Side-chain replacements in a minibinder for a thioredoxin family protein

Our target is a thioredoxin family protein from Gammaproteobacteria.

Target sequence: MTNLSIKALGITLALSFSVSAQALDLGQSAPEFSLPQLSTTQVNSLSQYRGKVVYLDFWASWCAPCRTSFPLLEKLYQSHKDQGFTLVAINMDEELEAANRFLKTYPATFDILRDAKGEWADAYGVETMPTSFIIDKKGVVRHIHSGFAKDDIADIEKMVTKLLAESL

Starting minibinder: MKKVYELETSEKGEKVIIEEDDDYDDDDNIKYYNVEVEKDGKKYKFEALVERDDDDNFFVEFAGDEDTQKLSIPLKRFIIRFLKSLQ

Co-folded model of the target and the binder:
């Protein structure tokens, strides 16, 4: 057996980011992200989706459950996009090419933004992947979903349709 | 011959063991690794694959949904960077 012991003692010098693992609670206003689109230089902010129910999904190309979720999320988006629903997927790959490769296999028509440094994942309290948030028409977090299993999509859709029926 | 890599992260008590998985003698462009993470007295085990494309870019995917979902994003990024460095 050959052991290659790598000196991979990474000393994390991240100053100031230990401030608060503030868990984002239900009923709070969602943090107001401002992030570039994956494929363009255009910046999207959460406020531009006000008046819509938003499914916000933090994902990466190396994420096994993300391969399961993306086709189901695309179907959910297509089913409700004309009723005031939108889906925003925030990519966390360090390298853009990895995200693009994933999307060749699992194409999506909803908005895809990029948070390569994880700044907004931190603001949302995302610790594991995938993590998703359902945000109502007023920008308030109504559901937080960690992980993804195929059977989750039915309960997600019920919540989306309930929130779509709410008035501003 | 299986190569084994033992890594310590910046987190106290967190250790990563990576072993080449020679049992999958597939495409020359895909390499498999068994990954074990020890953290807080618990062990997490999953598989990673590294694929090389036609332009010599490397891409990492994890398998083993339950265990990978329980690990932090910074740890997964560290493992990804390490696996790419082996190529």

Every structure and every effect on binding here is computed, not measured.

1. Let's talk about F62K and I73V, made in the starting binder, our first parent (the best design so far). Binder F62 lies against target W62 and hydrogen-bonds through its backbone to W62 and R67. Helical I73 rests on target M92, E127, T128 and M129. The pair is predicted to hurt binding badly. No reliable pose emerges, so we can only infer that losing the ring, shortening the isoleucine, or both, costs important packing.

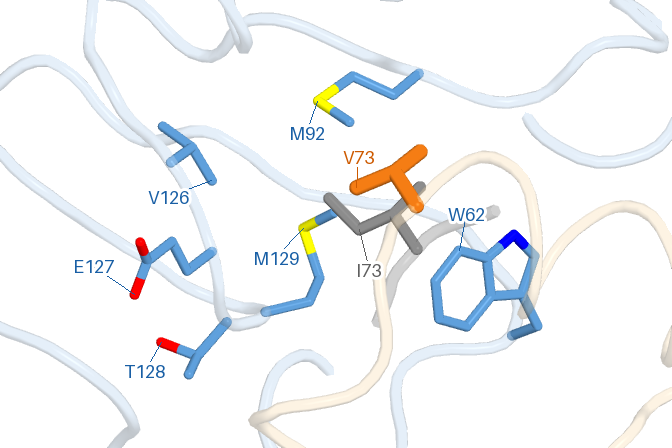
I73V near target W62, M92 and V126 to M129, with the old side chain gray, the new one orange and target residues blue. Each close-up shows one of several predicted models, with close polar atoms joined by dashes; the text goes by what most predictions agree on, which may be fewer bonds.

2. This candidate combines E8M, at a strand position with no lasting target contact, and I73L, beside target M92 and M129. Against the parent, it loses heavily on predicted affinity. Its placement is uncertain too. Leucine has isoleucine's size but branches differently, so shape may matter here, although E8M could contribute.

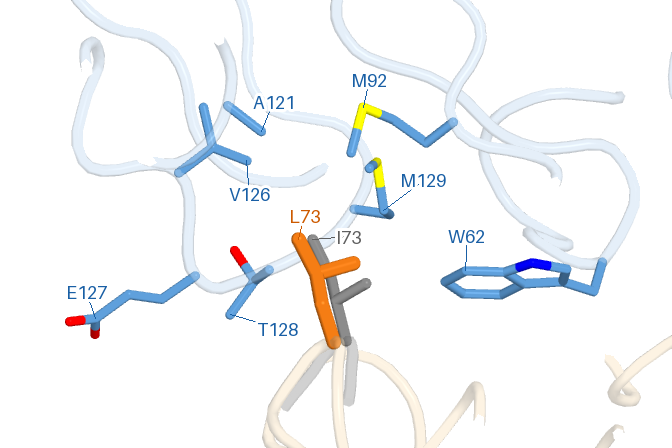
I73L with target W62, M92, A121 and V126 to M129.

3. Now we take S10N and E51Q. Binder S10 is in a loop without steady target contact, while E51, on a strand, forms a salt bridge with target R101. The model suggests that affinity ends up lower than before. N10 engages nothing consistently, and Q51 still hydrogen-bonds to R101. Giving up the charge pairing is the likely cost.

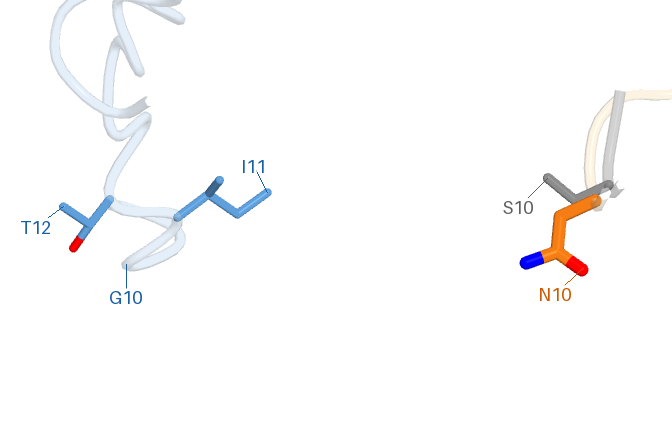
S10N with target G10, I11 and T12.

4. Here E8I, outside the interface, comes with R77Q. From the binder's second helix, R77 hydrogen-bonds to the backbone of target M92 and A116 and leans on E94. The computed verdict is roughly neutral for binding, and we keep the parent. I8 stays uninvolved, and the shorter Q77 only grazes target W62, M92 and E94. The arginine's hydrogen bonds seem dispensable in this setting.

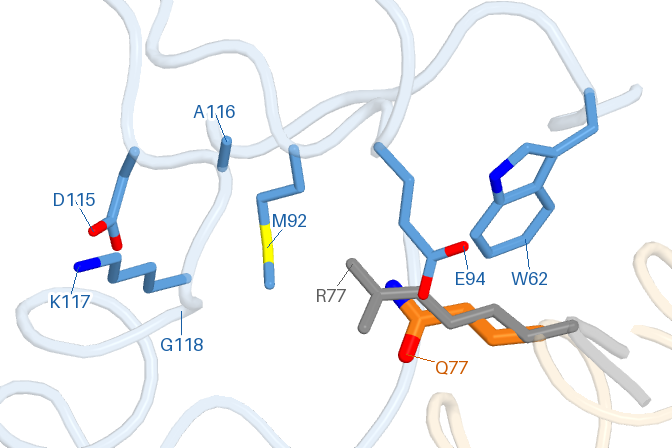
R77Q amid target W62, M92, E94 and D115 to G118.

5. F59Y and E61L share a binder strand. F59 covers target E97, A98 and R101, and E61 pairs with target R67. With these replacements, predicted affinity stays about where it was. The pose shifts: Y59 keeps A98 and R101, and L61 settles against target W62, A64 and R67. Binder F62 loses its hydrogen bond to R67, and binder Q69 leaves target P65. New nonpolar packing may offset the lost salt bridge and other contacts.

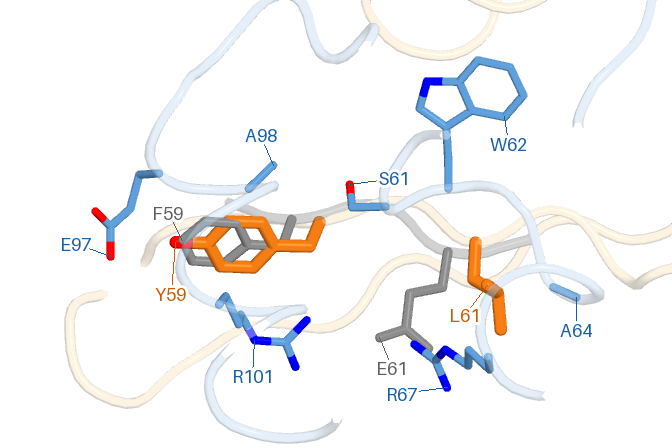
E61L and F59Y with target S61, W62, A64, R67, E97, A98 and R101.

6. F59L removes the ring lying on target E97, A98 and R101, and R77Q removes the arginine that reaches the backbone of target M92 and A116. The modelled interface is likely far worse than the parent's. L59 retains A98 and R101, Q77 makes only glancing contacts, and binder F62 loses its bond to target R67. Since R77Q was tolerated in candidate 4, suspicion falls on the missing ring. Yet candidate 5 lost similar contacts and held level, so contacts alone don't explain the drop.

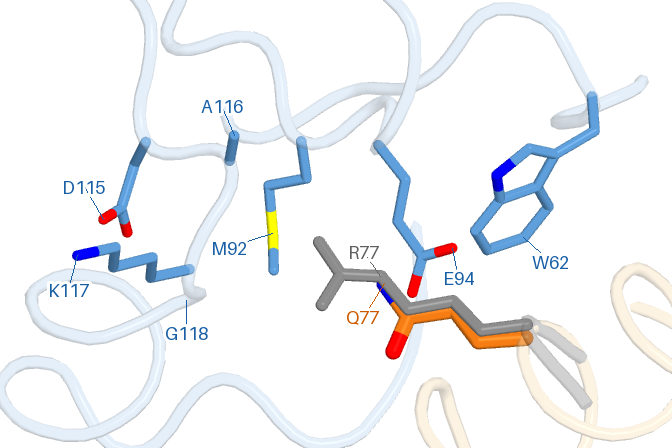
R77Q beside target W62, M92, E94 and D115 to G118.

7. Let's look at E8D and F58A. Binder E8 has no regular partner on the target, and F58, on the contact strand, just brushes target E95. The pair makes little difference to predicted binding. Neither new residue holds a contact. Apparently the ring at 58 matters less than its neighbor at 59.

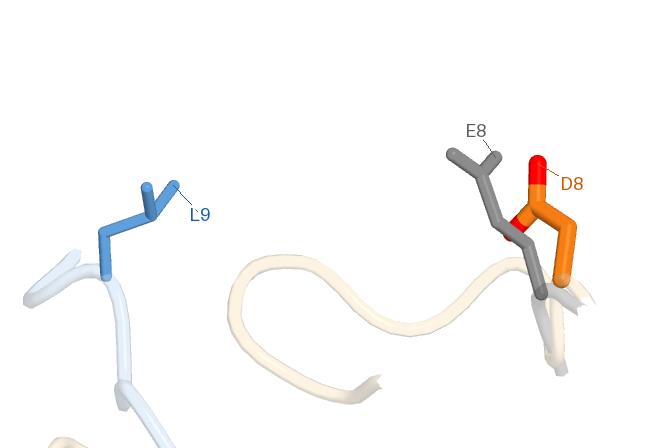
E8D with target L9.

8. Next come A63L and R81T. Binder A63, on the contact strand, lightly touches target A64, while helical R81 forms a salt bridge with target E94. Against the parent, this candidate wins by a wide margin on predicted affinity, and both replacements carry forward in the new parent. L63 skims target A64 and R67, and T81 has no steady contact. Binder D65 gains a hydrogen bond to target T68, while R77 comes off E94. Perhaps the binder seats better, but these small changes don't fully explain the gain, and we can't credit either replacement alone.

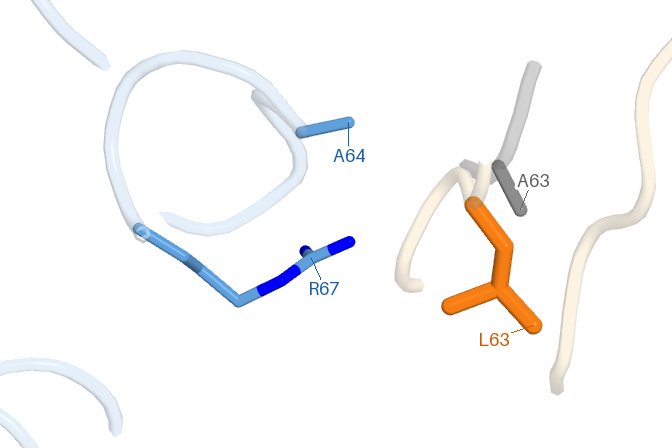
A63L next to target A64 and R67.

9. F62Y adds a hydroxyl to the ring lying on target W62, and R77Q again removes the arginine bonded to the backbone of target M92 and A116. The model puts affinity far lower than before. The binder shifts, Y62 holds no contact, and Q77 packs against and hydrogen-bonds to W62 instead. Binder E51 switches from target R101 to R67, and F59 leaves E97 and A98. New contacts from binder D55 to target T105 and binder N57 to R101 apparently can't compensate. The hydroxyl may fit poorly at this site.

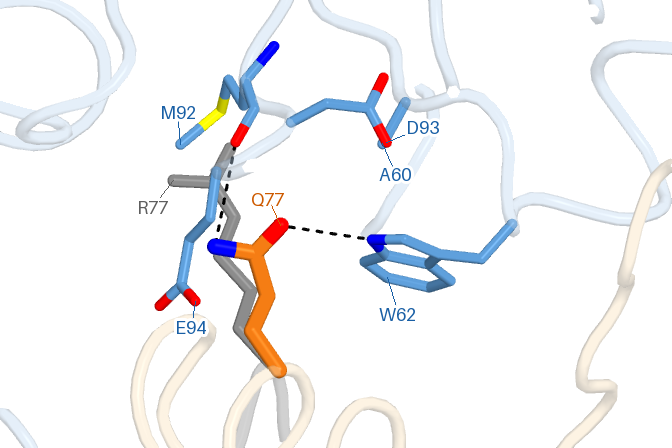
R77Q with target A60, W62, M92, D93 and E94, the old binder laid onto the new pose.

10. F62H and I80V change two binder residues that both rest on target W62, one from the strand and one from the helix. The prediction is strongly destabilizing for binding. V80 still reaches the tryptophan, but H62 moves to target A64 and loses the backbone hydrogen bonds. Binder V60 picks up W62 and binder E61 adds bonds to R67 and R101, while binder D65 loses target A64, P65 and T68. A smaller, more polar ring probably holds the strand in place less well.

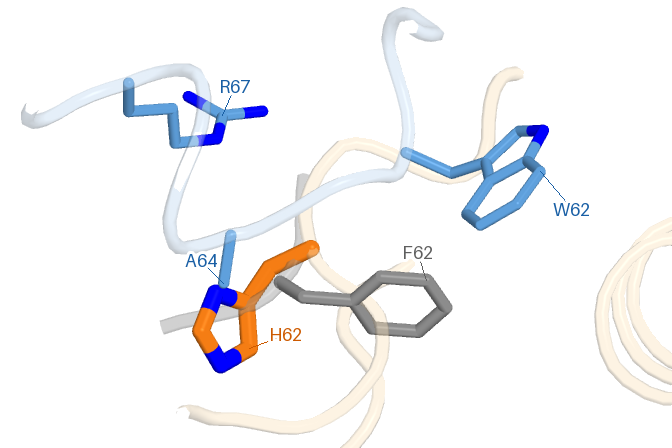
F62H with target W62, A64 and R67.

11. Consider E61T, at the salt bridge to target R67, together with I80Q, at a contact with target W62. With this pair, predicted affinity falls steeply. There is no trustworthy pose to inspect. Threonine lacks glutamate's charge and leucine's nonpolar reach, and glutamine brings a polar amide to the tryptophan's surface. Either could be responsible.

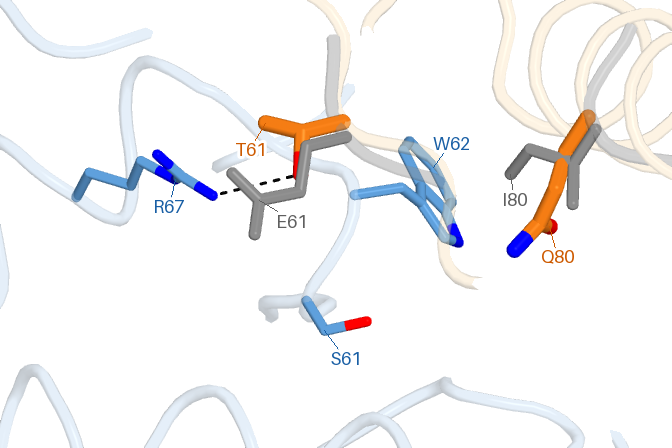
E61T and I80Q with target S61, W62 and R67.

12. F59H changes the ring over target E97, A98 and R101, and K76E reverses the charge of a helical residue lying on target W62. The modelled interface is likely worse than the parent's. H59 keeps only R101. E76 still rests on W62, which gains binder R77 but loses binder I73. Reduced coverage at 59 is a plausible cause, as is a carboxylate beside the tryptophan.

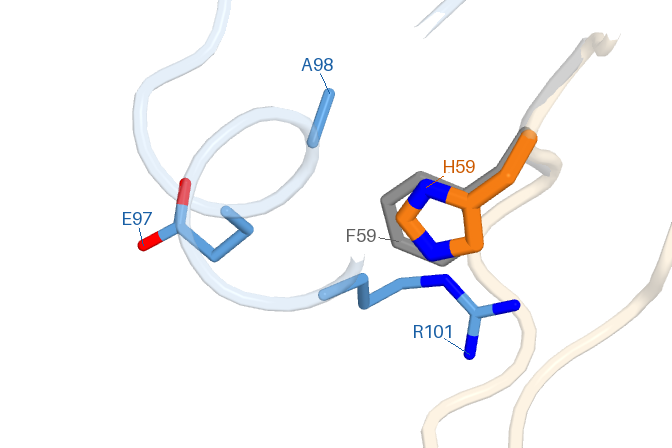
F59H with target E97, A98 and R101.

13. Let's turn to F58L and E61M. Binder F58 has no steady contact in this parent, and E61 pairs with target R67. Together, the replacements are predicted to hurt binding. L58 stays out of contact, and M61 only grazes target S61, W62 and R67. Unlike leucine in candidate 5, methionine seems to give up the salt bridge without supplying firm packing in return.

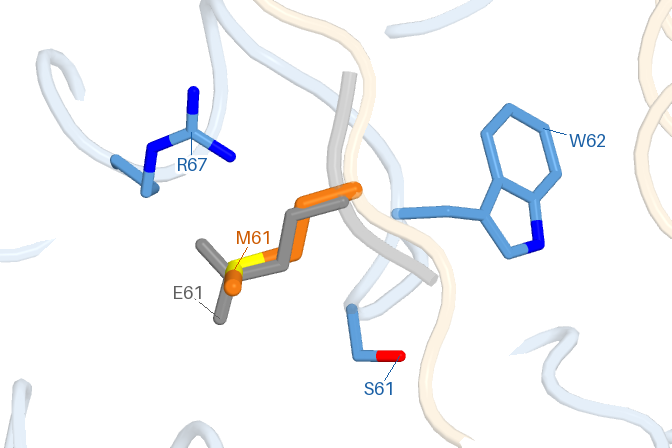
E61M with target S61, W62 and R67.

14. E51D and K76R both preserve charge. Binder E51 pairs with target R101, and K76 lies along target W62. Against the parent, the candidate loses badly on predicted affinity. No dependable pose is found. Aspartate may be too short for the salt bridge, or arginine's broad charged head may fit poorly by the tryptophan.

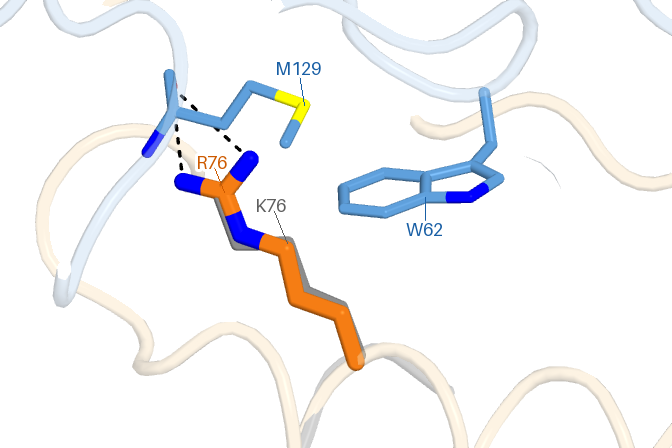
K76R with target W62 and M129.

15. Now K76R, at that same contact with target W62, is paired with L71K, in a binder loop that brushes target T128. The model suggests affinity is much lower than before. The binder adopts a different pose, where K71 has no steady partner and R76 has left W62 and only skims T128. Two large predicted losses now share R76, which makes it suspect, though it never appears alone.

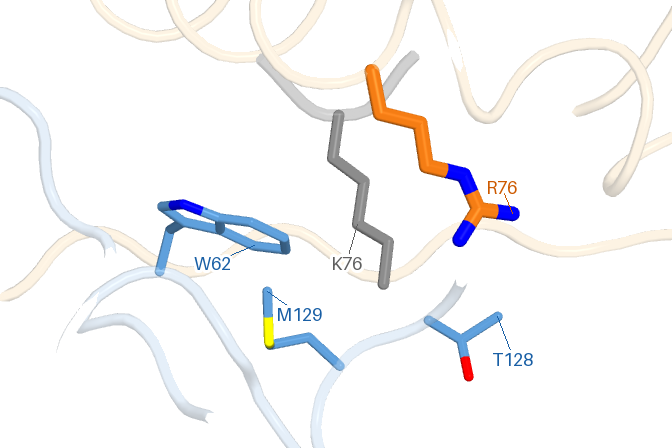
K76R with target W62, T128 and M129.

16. F62L and L63V shrink neighboring strand residues. Binder F62 holds target W62 and R67, and L63 lightly touches target A64 and R67. The computed verdict is severely destabilizing for binding. The pose is too uncertain to read. Lysine, tyrosine, histidine and leucine at 62 have all accompanied large losses, suggesting that phenylalanine's flat, nonpolar ring is a particular fit.

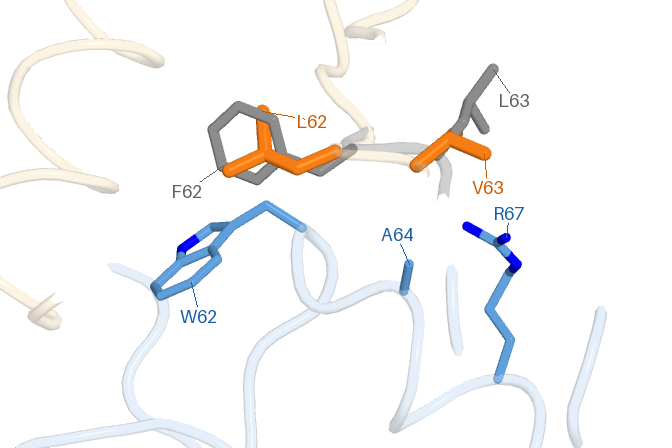
F62L and L63V with target W62, A64 and R67.

17. Here we have D26T, in a binder loop with no steady target contact, and K76L, at the lysine resting on target W62. With this pair, predicted affinity rises, and both replacements are kept. T26 stays uninvolved, L76 continues to lie against W62, and binder Q69 gains contact with target G147. An uncharged, nonpolar side chain probably suits the tryptophan better than lysine, glutamate or arginine, though D26T may contribute indirectly.

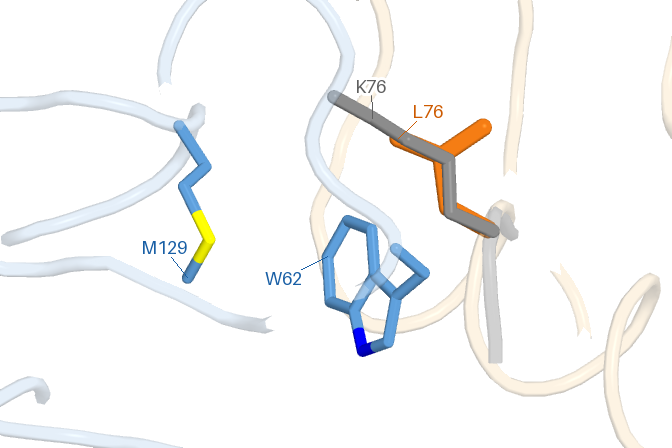
K76L with target W62 and M129.

Candidate 17 is the best design overall. It carries D26T, A63L, K76L and R81T, has a confidently modelled interface, and is predicted to bind far better than the starting design.

Final sequence: MKKVYELETSEKGEKVIIEEDDDYDTDDNIKYYNVEVEKDGKKYKFEALVERDDDDNFFVEFLGDEDTQKLSIPLLRFIITFLKSLQ

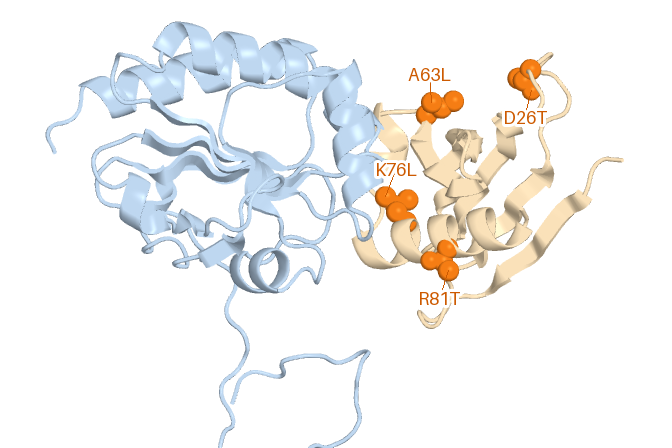
The final complex, with the target pale blue, the binder pale orange and side chains that differ from the start as orange spheres.

So what does this target want? Remembering that replacements always came in pairs, the predictions favor a nonpolar surround for target W62. Binder F62 supplies a ring and backbone hydrogen bonds from the strand, while I73, L76 and I80 close in from the helix. Isoleucine is favored at 73, where it also meets target M92 and E127 to M129.

Around that center, the predictions favor glutamate at binder 51 for target R101, and phenylalanine or perhaps tyrosine at 59, over target A98 and R101. Binder 61 suits glutamate for target R67, with leucine a possible alternative. In the final model, binder D65 and Q69 hold target P65 and hydrogen-bond to T68 and the F148 backbone respectively, and binder K84 pairs with target E95, though none of these three was varied. L63 and T81 are best kept together, while positions 8 and 58 look tolerant.

The predictions argue against replacing binder F62 or I73, putting arginine or glutamate at 76, shortening or neutralizing E51, and using leucine or histidine at 59. They also caution against assuming that every salt bridge is needed, since the one from binder R81 to target E94 disappears in a step with a large predicted gain.